# Changing a Helical Minibinder for TusB, One Candidate at a Time

The target is TusB from *Methylomonas*, a subunit of a sulfurtransferase complex; its family helps relay sulfur for tRNA modification. The binder is a minibinder of 94 residues.

Target sequence: MLHLLSQLPLQAEVFARMAPGDDIVLLDATVCGALRGHQDNRLLQQVMARACQVYAMRDMVEAYGLQAGRLLPGVEPIDYAGLVELTVKHPAIHSWC

Starting binder sequence: SLKEIKKKIMREIIEMYIMIKGKLKKIKKRVKRRNKRVRRLLEKNEEGLLELFEKSLEVIKKNPKLAKRRKKIFKEIAEIILKFAEKIVKMANN

Every structure and every ranking here was computed by structure prediction; none was measured in a laboratory.

The site on the target combined two helical stretches, around Asp59 to Tyr64 and Tyr80 to Val88, with nearby loops and strand ends. It offered acidic residues (Asp28, Asp59, Glu62, Asp79) beside a greasier surface that included Ala63, Tyr80, Val84 and Val88.

The starting binder met it with helices 2 and 3. On helix 2, binder Arg40 paired with target Glu62, and Leu41 lay against Asp59 and Ala63. On helix 3, binder Arg70 hydrogen-bonded to Thr87, Ile73 sat against Thr87 and Ile93, Phe84 covered Asp59, Met60 and Ala63, and Lys87 formed a salt bridge with Asp28. This design was the first running best, and each candidate below was compared with the running best of its moment.

## K44L and K87M

This candidate replaced two binder lysines, Lys44 on helix 2 with leucine and Lys87 on helix 3 with methionine. It ranked far worse, so the starting design remained the running best. Leu44 still rested on target Asp59, as the lysine had. Met87 gave up the salt bridge with target Asp28 and touched Tyr64 instead. A likely reason is the loss of positive charge beside acidic residues, though the two changes were not separated.

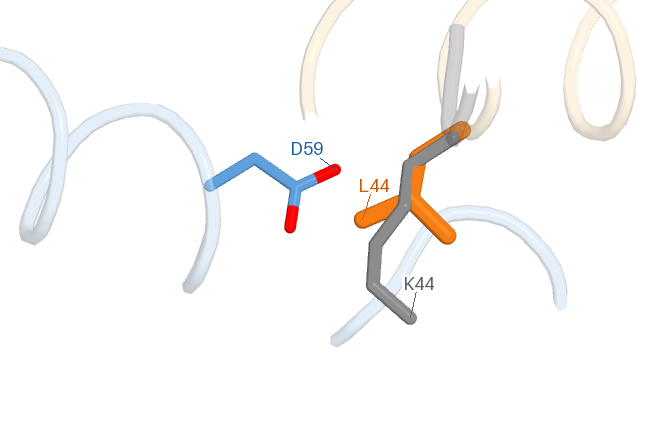
Close-up of K44L near target Asp59, with the old side chain in gray, the new one in orange and the target residue in blue. Each close-up shows one of several predicted models, with close polar atoms joined by dashes; the description keeps to bonds found in a majority of the models.

## R70K and I73Y

Both changes fell on helix 3 of the binder: Arg70 became lysine and Ile73 became tyrosine. Predicted binding was much weaker, and the running best was kept. Arg70 had hydrogen-bonded to both the side chain and the backbone of target Thr87; Lys70 held only the backbone. Tyr73 kept its contact with target Ile93 but lost the one with Thr87. The larger, more polar tyrosine perhaps suited this spot poorly.

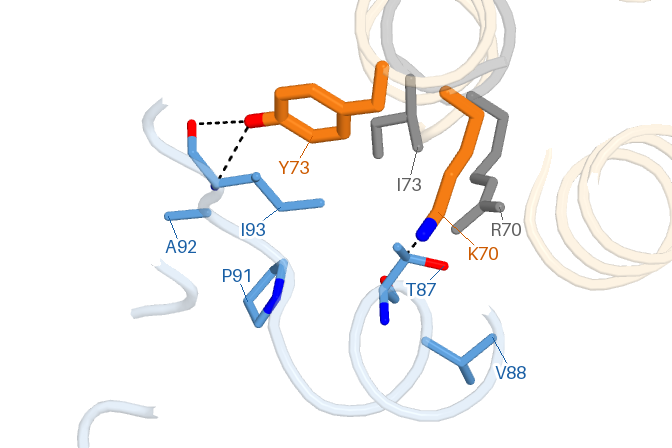
Close-up of I73Y and R70K, with target residues Thr87, Val88, Pro91, Ala92 and Ile93.

## R40N and R70Y

Here binder Arg40 on helix 2 became asparagine, and Arg70 on helix 3 became tyrosine. The pair ranked worse and was not carried forward. Asn40 had no steady contact with the target, whereas Arg40 had paired with Glu62. Tyr70 actually gained contact, lying against target Thr87 and hydrogen-bonding to it and to the backbone of Val88. The uncharged Asn40 could not replace the lost salt bridge, which may have outweighed those gains.

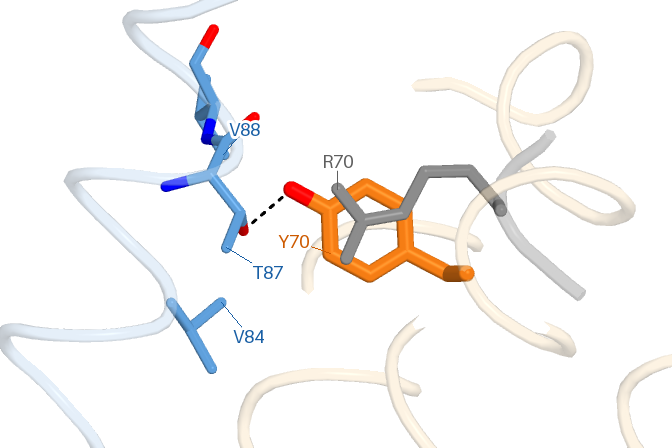
Close-up of R70Y, with target residues Val84, Thr87 and Val88.

## I73S and F84Y

Two helix 3 residues of the binder changed: Ile73 to serine and Phe84 to tyrosine. The candidate ranked far worse, leaving the running best in place. Ser73 only grazed target Ile93 and no longer met Thr87. Tyr84 stayed against Met60 and Ala63 and added a hydrogen bond to the backbone of Asp59. The short, polar serine probably gave too little greasy contact, but the share of each change is unknown.

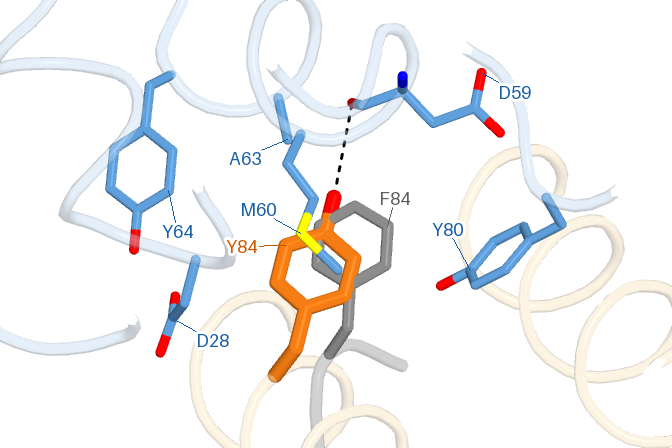
Close-up of F84Y, with target residues Asp28, Asp59, Met60, Ala63, Tyr64 and Tyr80.

## L41K and M91F

Binder Leu41 on helix 2 became lysine, while Met91, near the end of helix 3, became phenylalanine. Predicted binding was weaker, and the running best did not change. Leu41 had rested on target Asp59 and Ala63; Lys41 made only slight contact with Glu62 and Ala63. Phe91 did better than the methionine, settling against Ala63 and Tyr64. Swapping a greasy side chain for a charged one beside Ala63 may have cost more than Phe91 returned.

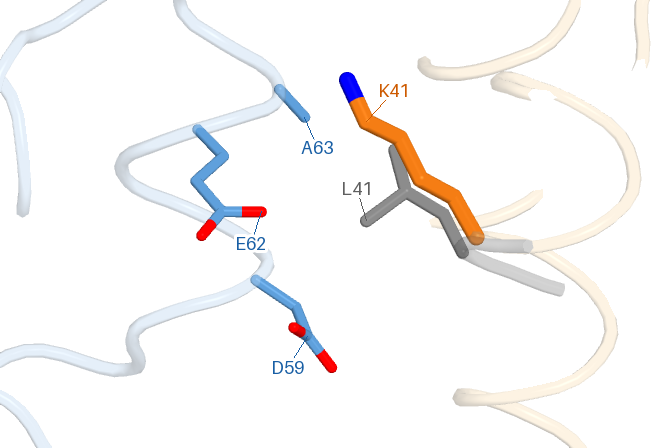
Close-up of L41K, with target residues Asp59, Glu62 and Ala63.

## L41F and F84Q

This time binder Leu41 became phenylalanine and Phe84 became glutamine. The result ranked worse and was set aside. Phe41 kept only a slight touch on target Asp59 and lost Ala63. Gln84 hydrogen-bonded to Tyr80 and to the backbone of Asp28, yet of Phe84's old contacts it retained only Met60. The polar glutamine probably could not make up for the aromatic surface it replaced.

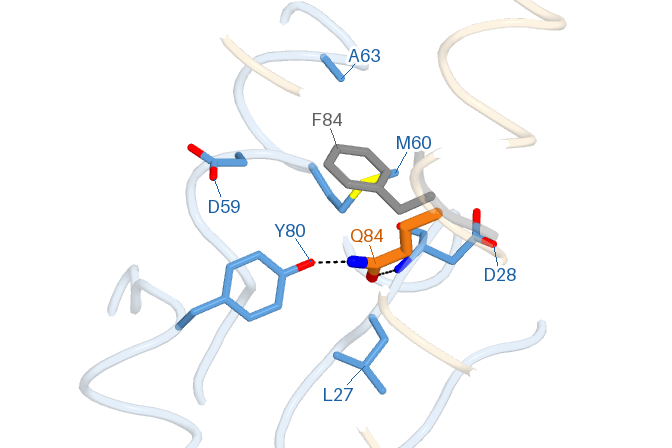
Close-up of F84Q, with target residues Leu27, Asp28, Asp59, Met60, Ala63 and Tyr80.

## I77V and F84Y

On helix 3 of the binder, Ile77 became valine and Phe84 became tyrosine. The candidate ranked worse, so the starting design still led. Val77 made only light contact with target Leu83 and Thr87, where isoleucine had sat firmly on Thr87. Tyr84 kept Met60 but lost Asp59 and Ala63. Valine's smaller size may explain the looser contact at position 77.

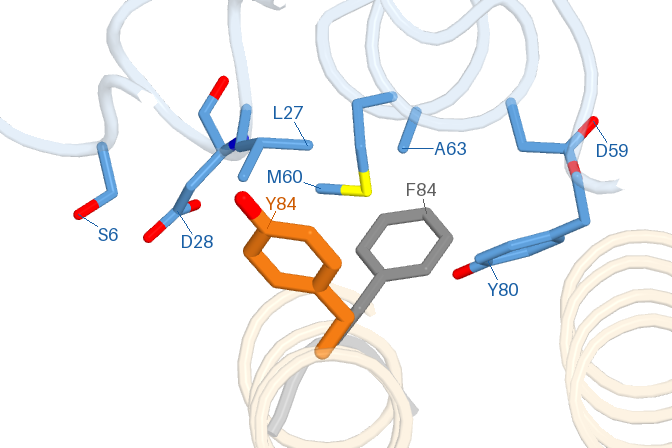
Close-up of F84Y, with target residues Ser6, Leu27, Asp28, Asp59, Met60, Ala63 and Tyr80.

## L52I and M91V

Binder Leu52 on helix 2 became isoleucine, and Met91 on helix 3 became valine. Predicted binding came out weaker, and neither change was kept. Ile52 held the same contact with target Val84 that leucine had made. Val91 lost the methionine's slight touch on Ala63, while the unchanged Phe84 moved off Asp59. These modest shifts do not clearly account for the ranking.

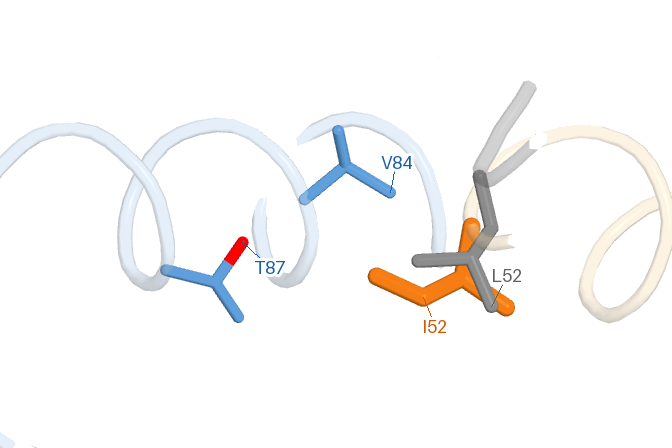
Close-up of L52I, with target residues Val84 and Thr87.

## E51Q and R70Q

Two charged binder residues became glutamine: Glu51 on helix 2 and Arg70 on helix 3. The candidate ranked better and became the new running best. Gln51 hydrogen-bonded to target Asp79 and to the backbone of Tyr80, and also rested on Ala81. Gln70 kept the hydrogen bond to Thr87's side chain but not the one to its backbone. Removing a negative charge near Asp79 plausibly helped, although the changes were made together.

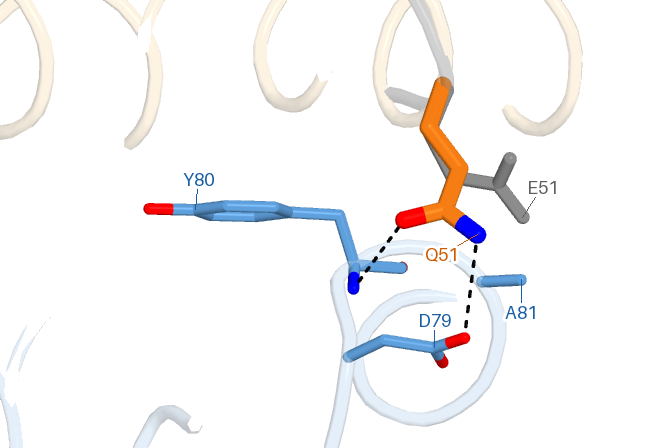
Close-up of E51Q, with the old binder laid onto the new pose and target residues Asp79, Tyr80 and Ala81.

## K21L and Q51E

Binder Lys21 on helix 1 became leucine, and Gln51 went back to glutamate. This candidate ranked about the same as the running best, which was retained. Position 21 had no steady target contact before or after. Glu51 still hydrogen-bonded to the backbone of target Tyr80, but its negative charge now lay near that of Asp79 in place of a hydrogen bond. The near tie leaves it open how much Gln51 had contributed to the earlier gain.

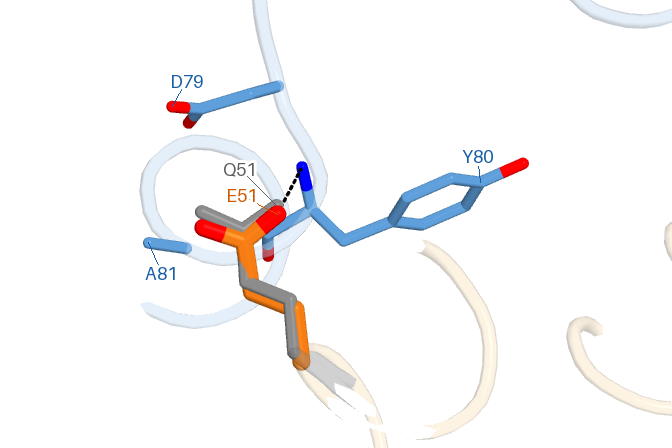
Close-up of Q51E, with target residues Asp79, Tyr80 and Ala81.

## L41I and I73A

Leu41 on helix 2 of the binder became isoleucine, and Ile73 on helix 3 became alanine. Predicted binding was stronger, and both changes were carried forward in a new running best. Ile41 remained on target Ala63 but left Glu62. Ala73 kept Thr87 and lost Ile93, while the unchanged Arg69 and Ile80 gained contacts with Pro91 and Ser6. A small, nonpolar residue at 73 may let its neighbors sit closer, but the pair cannot be untangled.

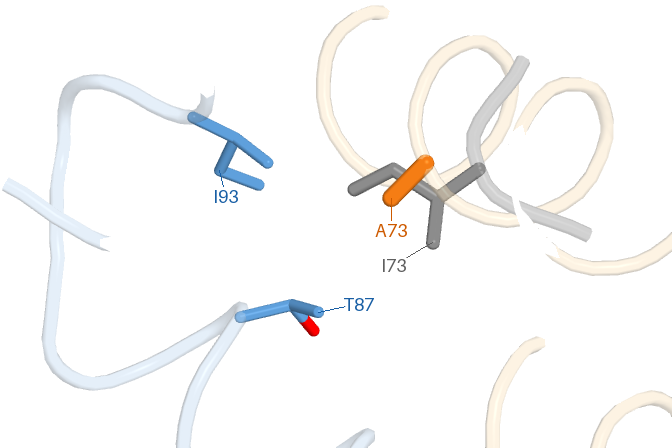
Close-up of I73A, with target residues Thr87 and Ile93.

## G48I and K87I

Binder Gly48 on helix 2 and Lys87 on helix 3 both became isoleucine. The candidate ranked far worse, and the running best stood. Before the changes, Gly48 lightly touched target Tyr80 and Lys87 paired with Asp28. Afterward, the predicted placement was too uncertain for any contact to be read. Losing the positive charge opposite Asp28 is one plausible cause; the bulk added at position 48 was not tested alone.

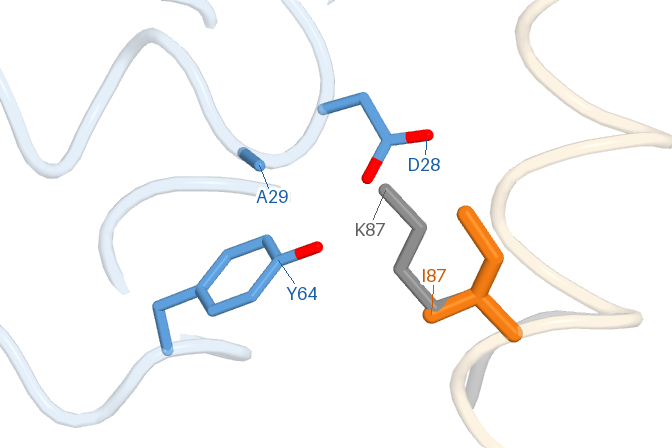
Close-up of K87I, with the variant laid onto the earlier design's pose and target residues Asp28, Ala29 and Tyr64.

## L52Y and F84Y

Tyrosine replaced two binder residues, Leu52 on helix 2 and Phe84 on helix 3. Predicted binding was much weaker, so the changes were dropped. Tyr52 reached more of the target than leucine had, touching Leu83 and Val84 as well as Tyr80. Tyr84 hydrogen-bonded to Tyr64 and met Asp28 and Ala29, but lost Met60 and Ala63. Tyrosine's extra size and polarity may have disturbed the greasy fit despite the new contacts.

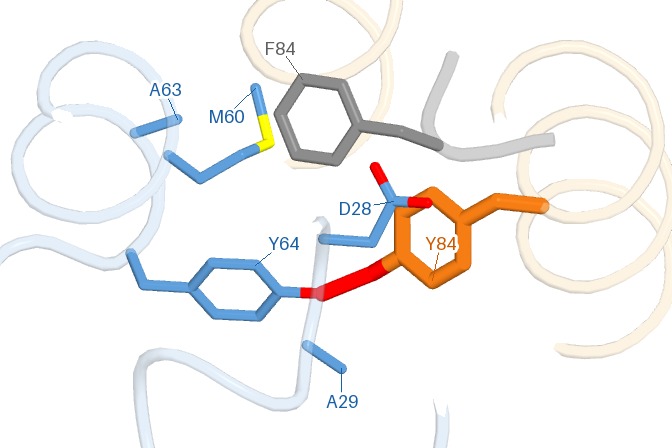
Close-up of F84Y, with target residues Asp28, Ala29, Met60, Ala63 and Tyr64.

## Q51R and R69V

Binder Gln51 on helix 2 became arginine, and Arg69 on helix 3 became valine. This one ranked far worse and was not adopted. Arg51 lost the hydrogen bonds to target Asp79 and the backbone of Tyr80, keeping only a faint touch on Ala81. Val69 rested on Ile93, giving up Pro91 and the hydrogen bond to Val88's backbone. Valine's side chain cannot hydrogen-bond, which probably hurt at 69.

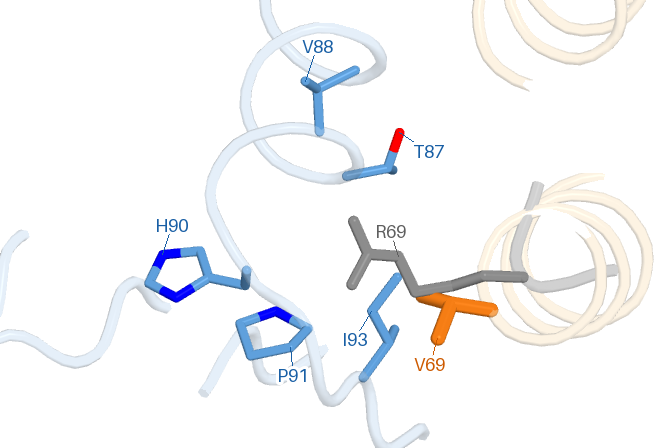
Close-up of R69V, with target residues Thr87, Val88, His90, Pro91 and Ile93.

## V59I and K83Y

Binder Val59 on helix 2 became isoleucine, and Lys83 on helix 3 became tyrosine. The candidate ranked far worse, and the running best was unchanged. Yet Ile59 lay against target Val88 just as valine had, and Tyr83 grazed Asp28 much as the lysine had. The contacts offer no explanation for so large a drop.

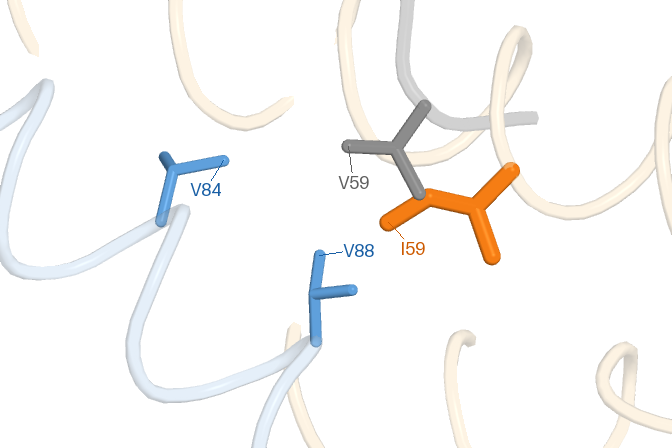
Close-up of V59I, with target residues Val84 and Val88.

## Q51P and I77V

Gln51 on helix 2 of the binder became proline, and Ile77 on helix 3 became valine. Predicted binding fell sharply, and neither change was kept. Pro51 lost the hydrogen bonds to target Asp79 and Tyr80's backbone, leaving a slight touch on Val84. Val77 stayed on Leu83 but lost Tyr80. Proline commonly disrupts helices, so it may have disturbed helix 2 here.

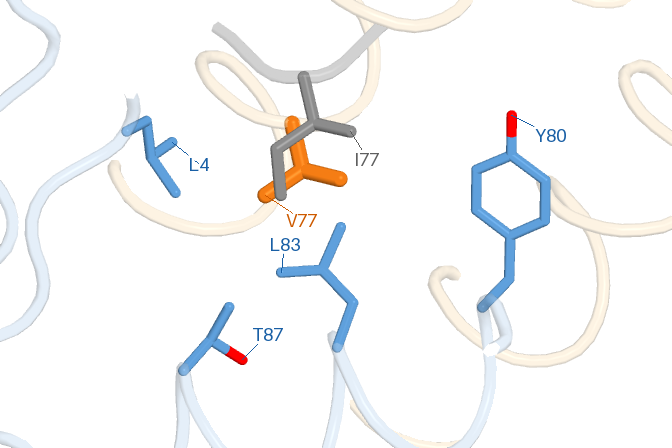
Close-up of I77V, with target residues Leu4, Tyr80, Leu83 and Thr87.

## The final design

The overall best was the candidate that added L41I and I73A to E51Q and R70Q. It ranked far better than the starting design, with a confidently predicted interface.

Final binder sequence: SLKEIKKKIMREIIEMYIMIKGKLKKIKKRVKRRNKRVRRILEKNEEGLLQLFEKSLEVIKKNPKLAKRQKKAFKEIAEIILKFAEKIVKMANN

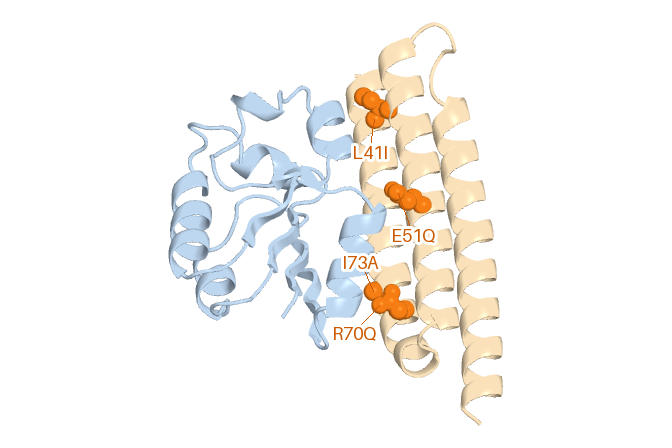
The whole final complex, with the target in pale blue, the binder in pale orange and the side chains that differ from the start as orange spheres.

## What this target wants from a binder

The predictions favor a binder whose helices 2 and 3 pair positive charge with the target's acidic patches and place fitted, greasy side chains between them. Lysine at binder position 87, facing target Asp28, is the clearest charged case: both uncharged replacements came with large drops, though always beside another change. Arginine at 40 and lysine at 44, near Glu62 and Asp59, have similar but thinner support.

Position 84 favors phenylalanine against Met60 and Ala63. Tyrosine there ranked lower in each pairing, and glutamine did too. Position 41 favors a branched, greasy residue on Ala63; isoleucine was in a better-ranked pair, while lysine and phenylalanine were in worse ones. At 73, alanine beside Thr87 did well, whereas tyrosine and serine did not, which suggests a residue both small and nonpolar. Isoleucine at 77 looks preferable to valine.

Near Asp79 and Tyr80, position 51 accepts glutamine, with glutamate about equal; arginine and proline accompanied large losses. Glutamine at 70 can keep a hydrogen bond to Thr87, and arginine at 69 appears worth keeping for the backbone of Val88. What to avoid, then, is removing positive charge near the acidic residues, putting polar groups in the greasy contacts, and assuming that more contacts mean a better ranking. Because changes came in pairs, these remain leanings to test one at a time.